Q: How does a binder grip a surface crowded with lysines and arginines, with a few nonpolar side chains among them? The site lies on large ribosomal subunit protein eL31, and the binder is a 68-residue minibinder.

Target: MAPAKKGGEKKKGRSAINEVVTREYTINIHKRIHGVGFKKRAPRALKEIRKFAMKEMGTPDVRIDTRFNKAVWAKGIRNVPYRIRVQLSRKRNDEDSPNKLYTLVTYVPVTTFKNLQTVNVDEN

Starting binder: NEEERKEIEEDLLIYEDLIIGAILMLRDLEEKIEKEEDEEELEKLKKKAKEFEDFKKDSIEEYIKLLQ

Here is the predicted structure of the unmutated complex.
Amino acid sequence: MAPAKKGGEKKKGRSAINEVVTREYTINIHKRIHGVGFKKRAPRALKEIRKFAMKEMGTPDVRIDTRFNKAVWAKGIRNVPYRIRVQLSRKRNDEDSPNKLYTLVTYVPVTTFKNLQTVNVDEN
Amino acid sequence: NEEERKEIEEDLLIYEDLIIGAILMLRDLEEKIEKEEDEEELEKLKKKAKEFEDFKKDSIEEYIKLLQ
Repeated sequence: MAPAKKGGEKKKGRSAINEVVTREYTINIHKRIHGVGFKKRAPRALKEIRKFAMKEMGTPDVRIDTRFNKAVWAKGIRNVPYRIRVQLSRKRNDEDSPNKLYTLVTYVPVTTFKNLQTVNVDEN
Repeated sequence: NEEERKEIEEDLLIYEDLIIGAILMLRDLEEKIEKEEDEEELEKLKKKAKEFEDFKKDSIEEYIKLLQ
């Protein structure tokens, strides 16, 4: 009889490691903000990006990397990119947080979107 | 109600992120403006900086409205 079957195992630390994942996605921003007035395009774009991250990673706690907005708006606040490449990292929250996991959104600079697919990325 | 409260909290986070992003972009633009010698490029940089200053101002106004 294997002791590991006992106690419903669950090695919480090990389960949390398996819950941590990082993937790269391409988000089509243009269609998500079509028809939105200039003043509201950036807030709406960011809202849609957060919604995408919540859906893909299954966490209500989404955090935007500090440099993300700078990279996304580099060409001007009115020149919202049609597509962006992002890294979504589902990470373990602090012990006293109400949510066990959160998702960090990071900008991935690319020169082309050709042949880019959703891929798993090792977490650093 | 709770649904309304959650939406307000999300919007607060969104505008916080946008304000921080505008501040960082303005710092970067100010540095570039100091170094730029081409008058045509300098004018483009100043125009972009004005755009982000106005956006920052508008975003702060929206943030304050949400706190009320």

A: It has to satisfy both charge and shape. The binder's first helix lays Ile14 and Leu18 against target Pro43 and Leu46, while its acidic residues pair with target Lys47 and Lys70. Its second helix meets target Trp73 and the following loop. All structures and binding effects here are computed, and no binder has been made or assayed.

Q: The first step is Glu10Trp, where the binder's glutamate rests against target Lys47. What happens?

A: The modelled interface deteriorates, so the starting design stays. Tryptophan reaches target Arg50 and Met54 but leaves Lys47, and distant contacts with target Thr66 and Gly76 disappear. The rigid ring may shift how the binder sits.

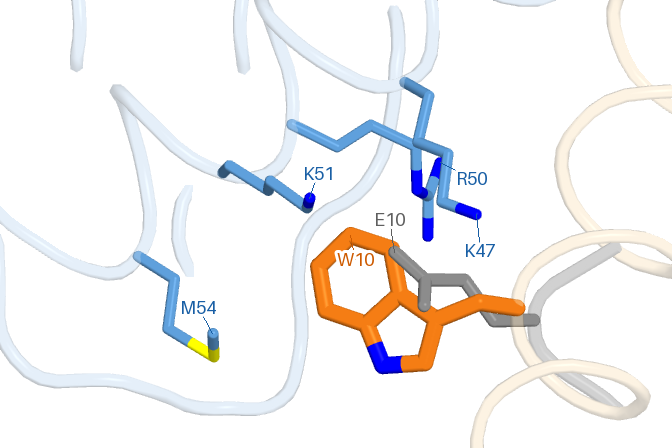
Glu10Trp near target Lys47, Arg50 and Met54, with the old side chain gray, the new one orange and target residues blue. In every panel, a dashed line is a polar contact in that particular model; the discussion ignores those that don't recur across predictions.

Q: Binder Ile14 touches target Pro43, Leu46, Lys47 and Arg50. What does Ile14Val do?

A: Predicted affinity rises, and this becomes the running best. Valine keeps those neighbors except Arg50. Removing a methyl group may leave that arginine more room, since it now pairs with binder Glu10 and Asp17.

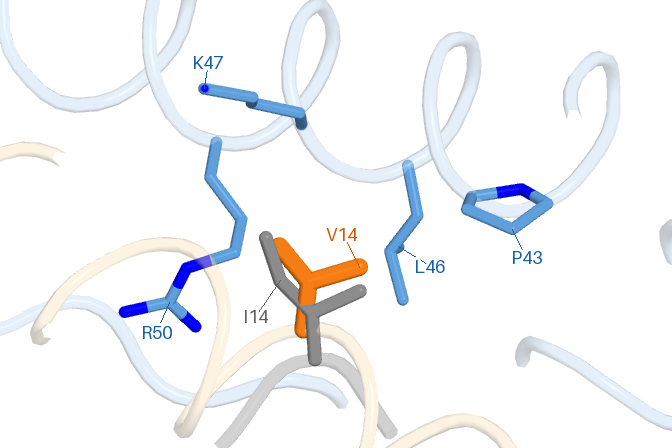
Ile14Val beside target Pro43, Leu46, Lys47 and Arg50.

Q: Next come Glu10Trp, Leu13Trp and Asp28Glu together. Glu10 meets target Lys47 and Arg50, Leu13 leans on Arg50, and Asp28 pairs with target Lys70.

A: The combination is predicted to be strongly deleterious and is dropped. Glu28 preserves the Lys70 salt bridge, while both tryptophans lie against Arg50, which loses its pairing with position 10. Crowding is plausible, though the blame cannot be divided.

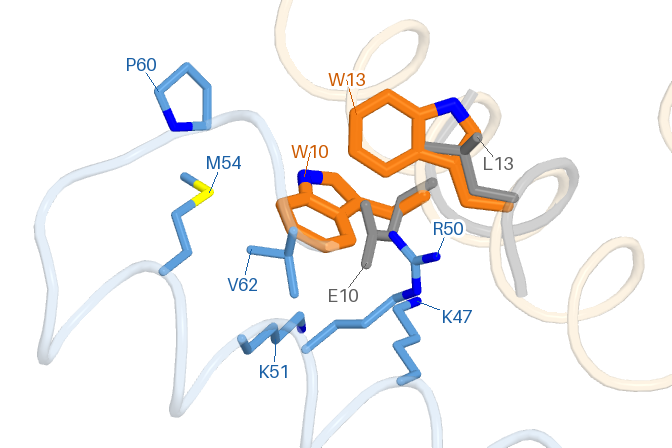
Glu10Trp and Leu13Trp around target Lys47, Arg50 and Met54.

Q: What about Val14Ile, Leu18Met and Phe52Tyr? Val14 and Leu18 share target Pro43 and Leu46, Leu18 also reaches target Trp73, and Phe52 covers target Trp73, Gly76 and Ile77.

A: This design is far inferior by the score. Ile14 touches Arg50 again, Met18 trades Trp73 for target Ala42, and Tyr52 hydrogen-bonds to the Trp73 backbone but leaves Gly76. Undoing the valine probably costs something, and the other mutations may add to it.

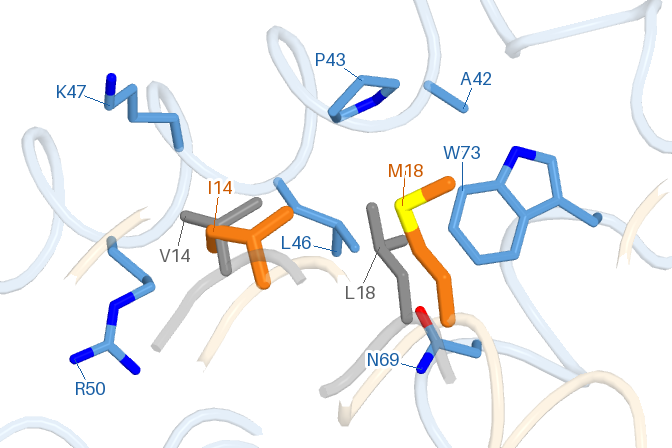
Leu18Met and Val14Ile near target Ala42, Pro43, Leu46 and Trp73.

Q: The next step combines Glu7Trp, Asp17Tyr and Phe52Val. Glu7 pairs with target Lys47, Asp17 meets target Arg50, Ile64 and Asn69, and Phe52 lies over the Trp73 region.

A: Predicted affinity falls sharply. Tyr17 finds target Leu46 and the Asp65 backbone, but Trp7 only grazes Lys47 and Val52 scarcely reaches Ile77. The lost salt bridges and aromatic contact probably outweigh what tyrosine adds.

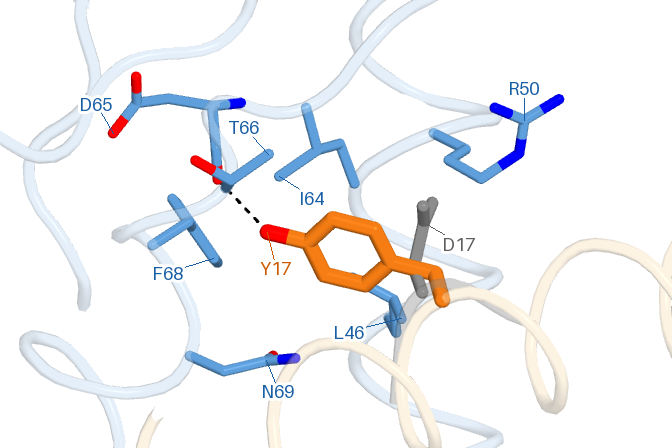
Asp17Tyr among target Leu46, Arg50, Ile64, Asp65 and Asn69.

Q: And Leu18His, Asp28Asn and Glu51Arg? Leu18 sits in the nonpolar patch, Asp28 pairs with target Lys70, and Glu51 hydrogen-bonds to the backbone of target Ile77 and Arg78.

A: The result is far inferior by the score, and the binder cannot be placed reliably, so new contacts are unknown. Putting a polar ring in that patch and making the binder more positive could both hurt.

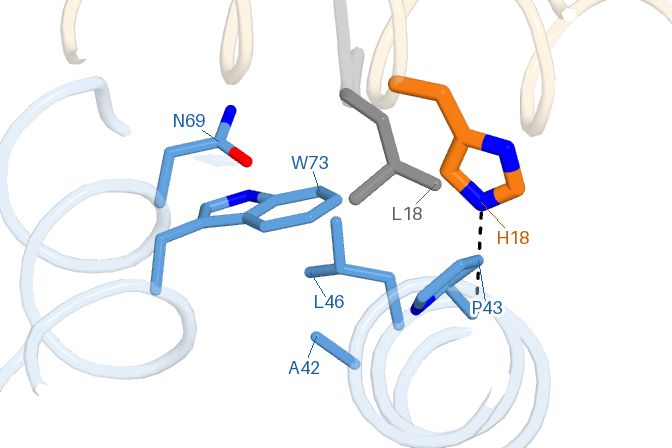
Leu18His, with target Pro43, Leu46 and Trp73.

Q: Binder Asp54, on the second helix, has no consistent target partner. How does Asp54Glu fare?

A: It is predicted to be neutral and is not retained. The longer side chain just brushes target Arg78, apparently too little to matter.

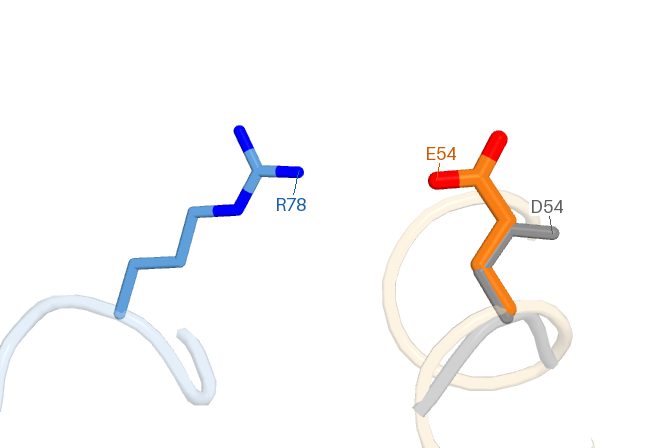
Asp54Glu near target Arg78.

Q: Now consider Glu7Trp, Asp17Ile and Glu51Asp. The old residues pair with target Lys47, pair with target Arg50, and hydrogen-bond to the target's loop, respectively.

A: The modelled interface deteriorates, leaving the Val14 design as the running best. Ile17 touches target Leu46 and Ile64, while Trp7 and Asp51 hardly engage. Again, nonpolar contact seems poor compensation for lost polar interactions.

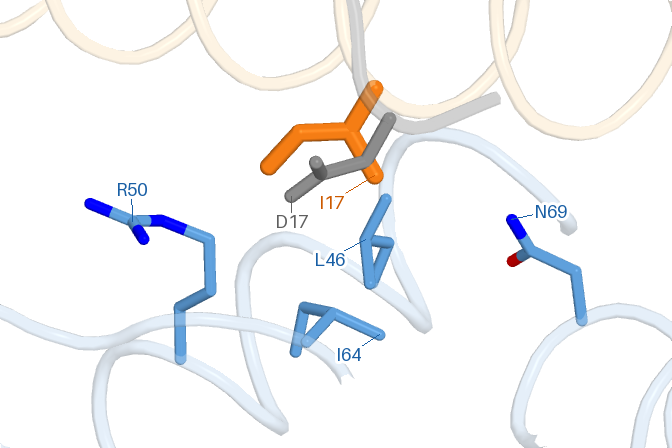
Asp17Ile beside target Leu46, Arg50, Ile64 and Asn69.

Q: What follows from Leu13Ile, Gly21Ile and Asp54Glu? Leu13 rests on target Arg50, Gly21 is just within reach of target Asn69, and Asp54 has no steady partner.

A: The set is predicted to be beneficial, and all three carry forward. Ile21 settles against Asn69 and Glu54 forms a salt bridge with target Arg78, although Arg50 loses its pairing with binder Asp17 and most contact with position 13. Replacing glycine may fill a gap and steady the helix, but no variant tests that alone.

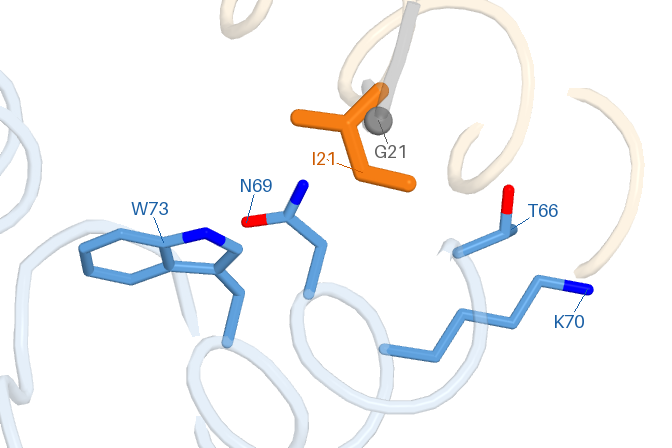
Gly21Ile facing target Thr66, Asn69, Lys70 and Trp73.

Q: Then come Glu10Met, Glu51Asp and Phe55Ala. Glu10 meets target Lys47 and Arg50, Glu51 now only skims the loop, and Phe55 touches target Ala42, Pro43 and Ile77.

A: Predicted affinity rises, giving a new running best. Met10 spans target Lys47, Arg50 and Met54, Asp51 lies against target Arg78, and Ala55 keeps only Ile77. Binder Asp17 pairs with Arg50 again. Smaller side chains may let the second helix sit more comfortably.

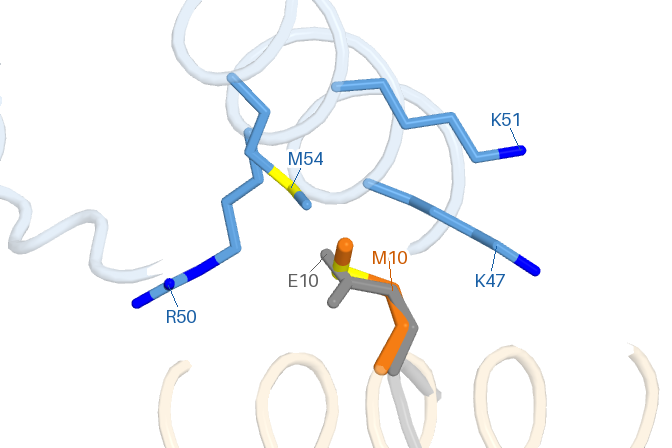
Glu10Met near target Lys47, Arg50 and Met54.

Q: What if Met10Glu reverses just that mutation, replacing the methionine that spans Lys47, Arg50 and Met54?

A: The modelled interface is about as good, and Met10 stays. Glutamate touches Lys47 and pairs with Arg50, while salt bridges from binder Glu7 to target Lys51 and from Asp17 to Arg50 vanish. The previous gain therefore probably owes more to positions 51 or 55.

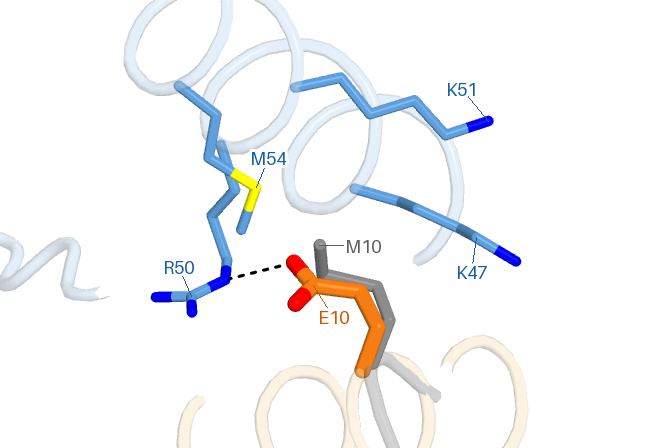
Met10Glu beside target Lys47, Arg50, Lys51 and Met54.

Q: Binder Tyr15 lies against target Pro43. What is the effect of Tyr15His?

A: Predicted affinity hardly moves, so tyrosine remains. Histidine keeps the proline contact, suggesting that either ring serves. Elsewhere, binder Leu18 gains target Ala42, and binder Glu62 loses target Lys40.

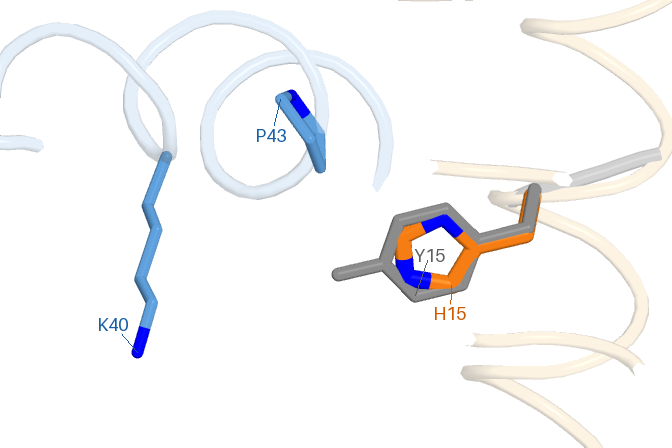
Tyr15His near target Lys40 and Pro43.

Q: How about Leu18Phe, Asp51Glu and Phe52Met? Leu18 touches target Pro43 and Leu46, Asp51 touches target Arg78, and Phe52 covers target Trp73, Gly76 and Ile77.

A: Together they are predicted to be deleterious. Phe18 adds target Ala42 and Ile77, and Glu51 stays by Arg78, but Met52 retains only Ile77. Binder residues 13, 14 and 21 also lose contacts, so the larger ring at 18 may push its helix away.

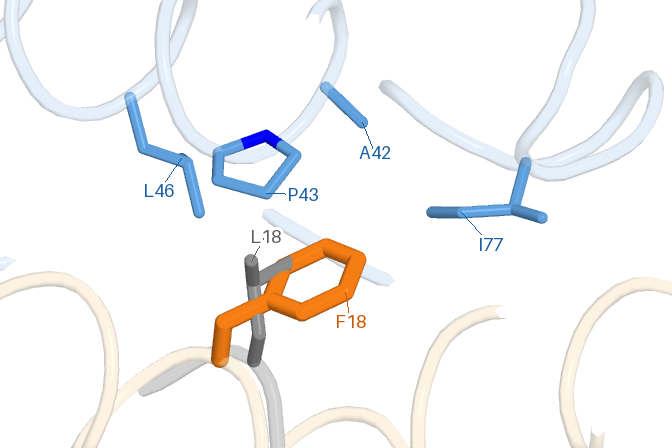
Leu18Phe among target Ala42, Pro43, Leu46 and Ile77.

Q: Another step joins Tyr15Phe, Ala55Met and Asp58Glu. Tyr15 meets target Pro43, Ala55 meets target Ile77, and Asp58 lightly touches target Lys39 and Arg78.

A: This variant is inferior by the score. Phe15 and Met55 keep the same partners, and Glu58 pairs with Lys39. However, binder Glu54 loses its salt bridges to Lys39 and Arg78, and Glu62 loses Lys40. The new pairing may come at the expense of existing ones.

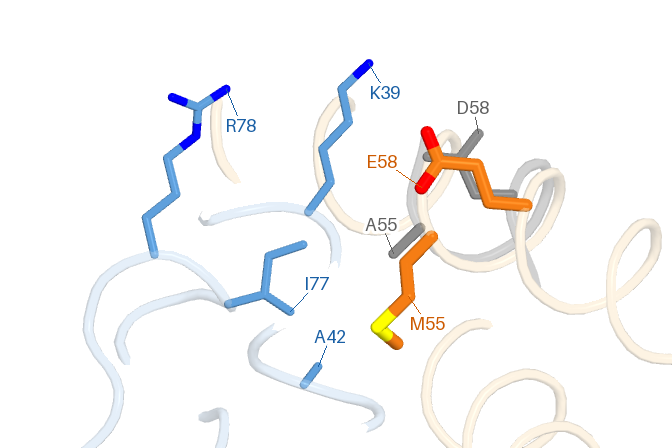
Ala55Met and Asp58Glu near target Lys39, Ala42, Ile77 and Arg78.

Q: What of Glu7Phe, Val14Trp and Glu54Gln? Glu7 pairs with target Lys47 and Lys51, Val14 nestles by target Pro43, Leu46 and Lys47, and Glu54 pairs with target Lys39 and Arg78.

A: Predicted affinity falls steeply, and no dependable bound arrangement emerges. Tryptophan is probably too large where valine outperforms isoleucine, and removing the acids could compound the loss.

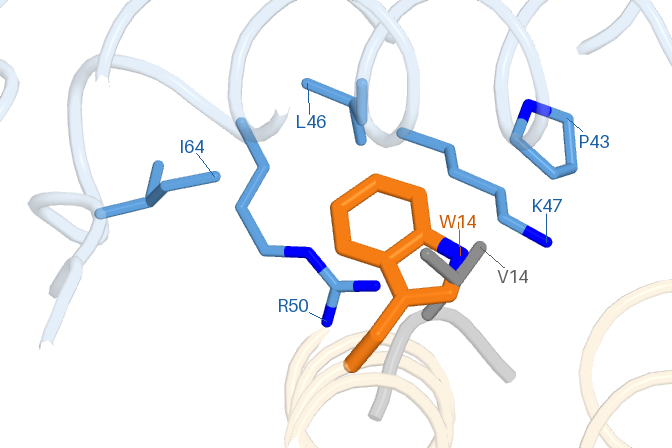
Val14Trp, with target Pro43, Leu46, Lys47 and Arg50.

Q: Binder Lys48 hydrogen-bonds to the backbone of target Ala74 and touches target Lys75 and Gly76. What does Lys48Gln do?

A: It is predicted to be neutral, and lysine stays. Glutamine keeps only Gly76, and binder Glu54 loses target Lys39. The contacts do not explain why these losses cost so little.

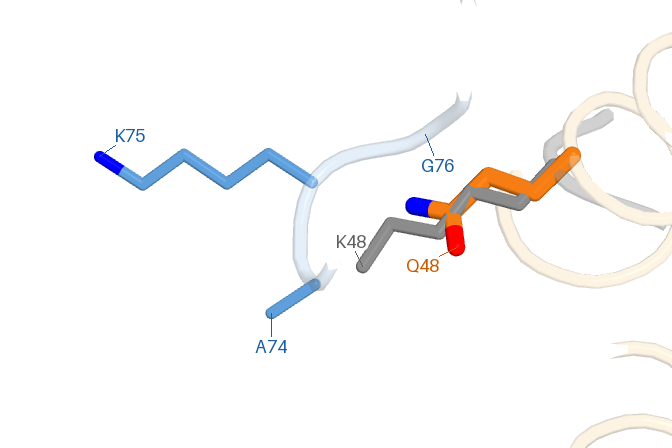
Lys48Gln beside target Ala74, Lys75 and Gly76.

Q: Which design is best overall?

A: The one carrying Glu10Met, Leu13Ile, Ile14Val, Gly21Ile, Glu51Asp, Asp54Glu and Phe55Ala. It is far superior to the start by the score, and its interface is predicted with confidence.

Final binder: NEEERKEIEMDLIVYEDLIIIAILMLRDLEEKIEKEEDEEELEKLKKKAKDFEEAKKDSIEEYIKLLQ

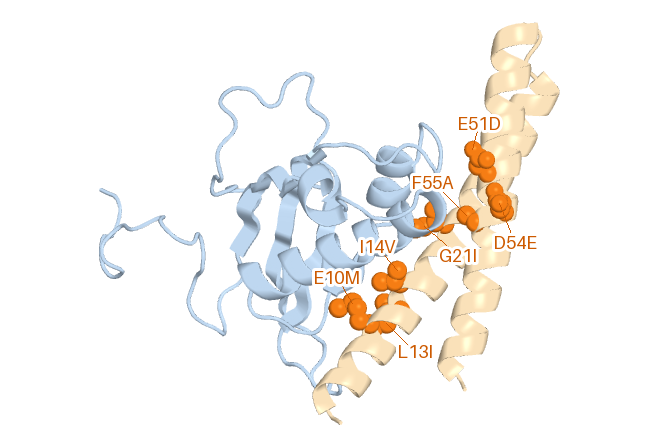
The final complex, with the target pale blue, the binder pale orange and side chains that differ from the start as orange spheres.

Q: So what does this target want from a binder?

A: The predictions favor a closely fitted nonpolar center bordered by acids. Binder Val14 and Leu18 cover target Pro43 and Leu46, Ile21 meets target Asn69 and Trp73, and Phe52 covers Trp73 and the loop. Small residues, Asp51 and Ala55, appear to suit target Arg78 and Ile77.

Around that center, binder Glu7 and Asp11 pair with target Lys47, Asp17 with Arg50, Asp28 with Lys70, Glu54 with Lys39 and Arg78, and Glu62 with Lys40. There is latitude for methionine or glutamate at 10, tyrosine or histidine at 15, and lysine or glutamine at 48.

The predictions disfavor tryptophan at 10 and extra bulk at 14. They also argue against replacing Leu18 or Phe52, or stripping the acids from 7 and 17, though that evidence comes only from combined mutations.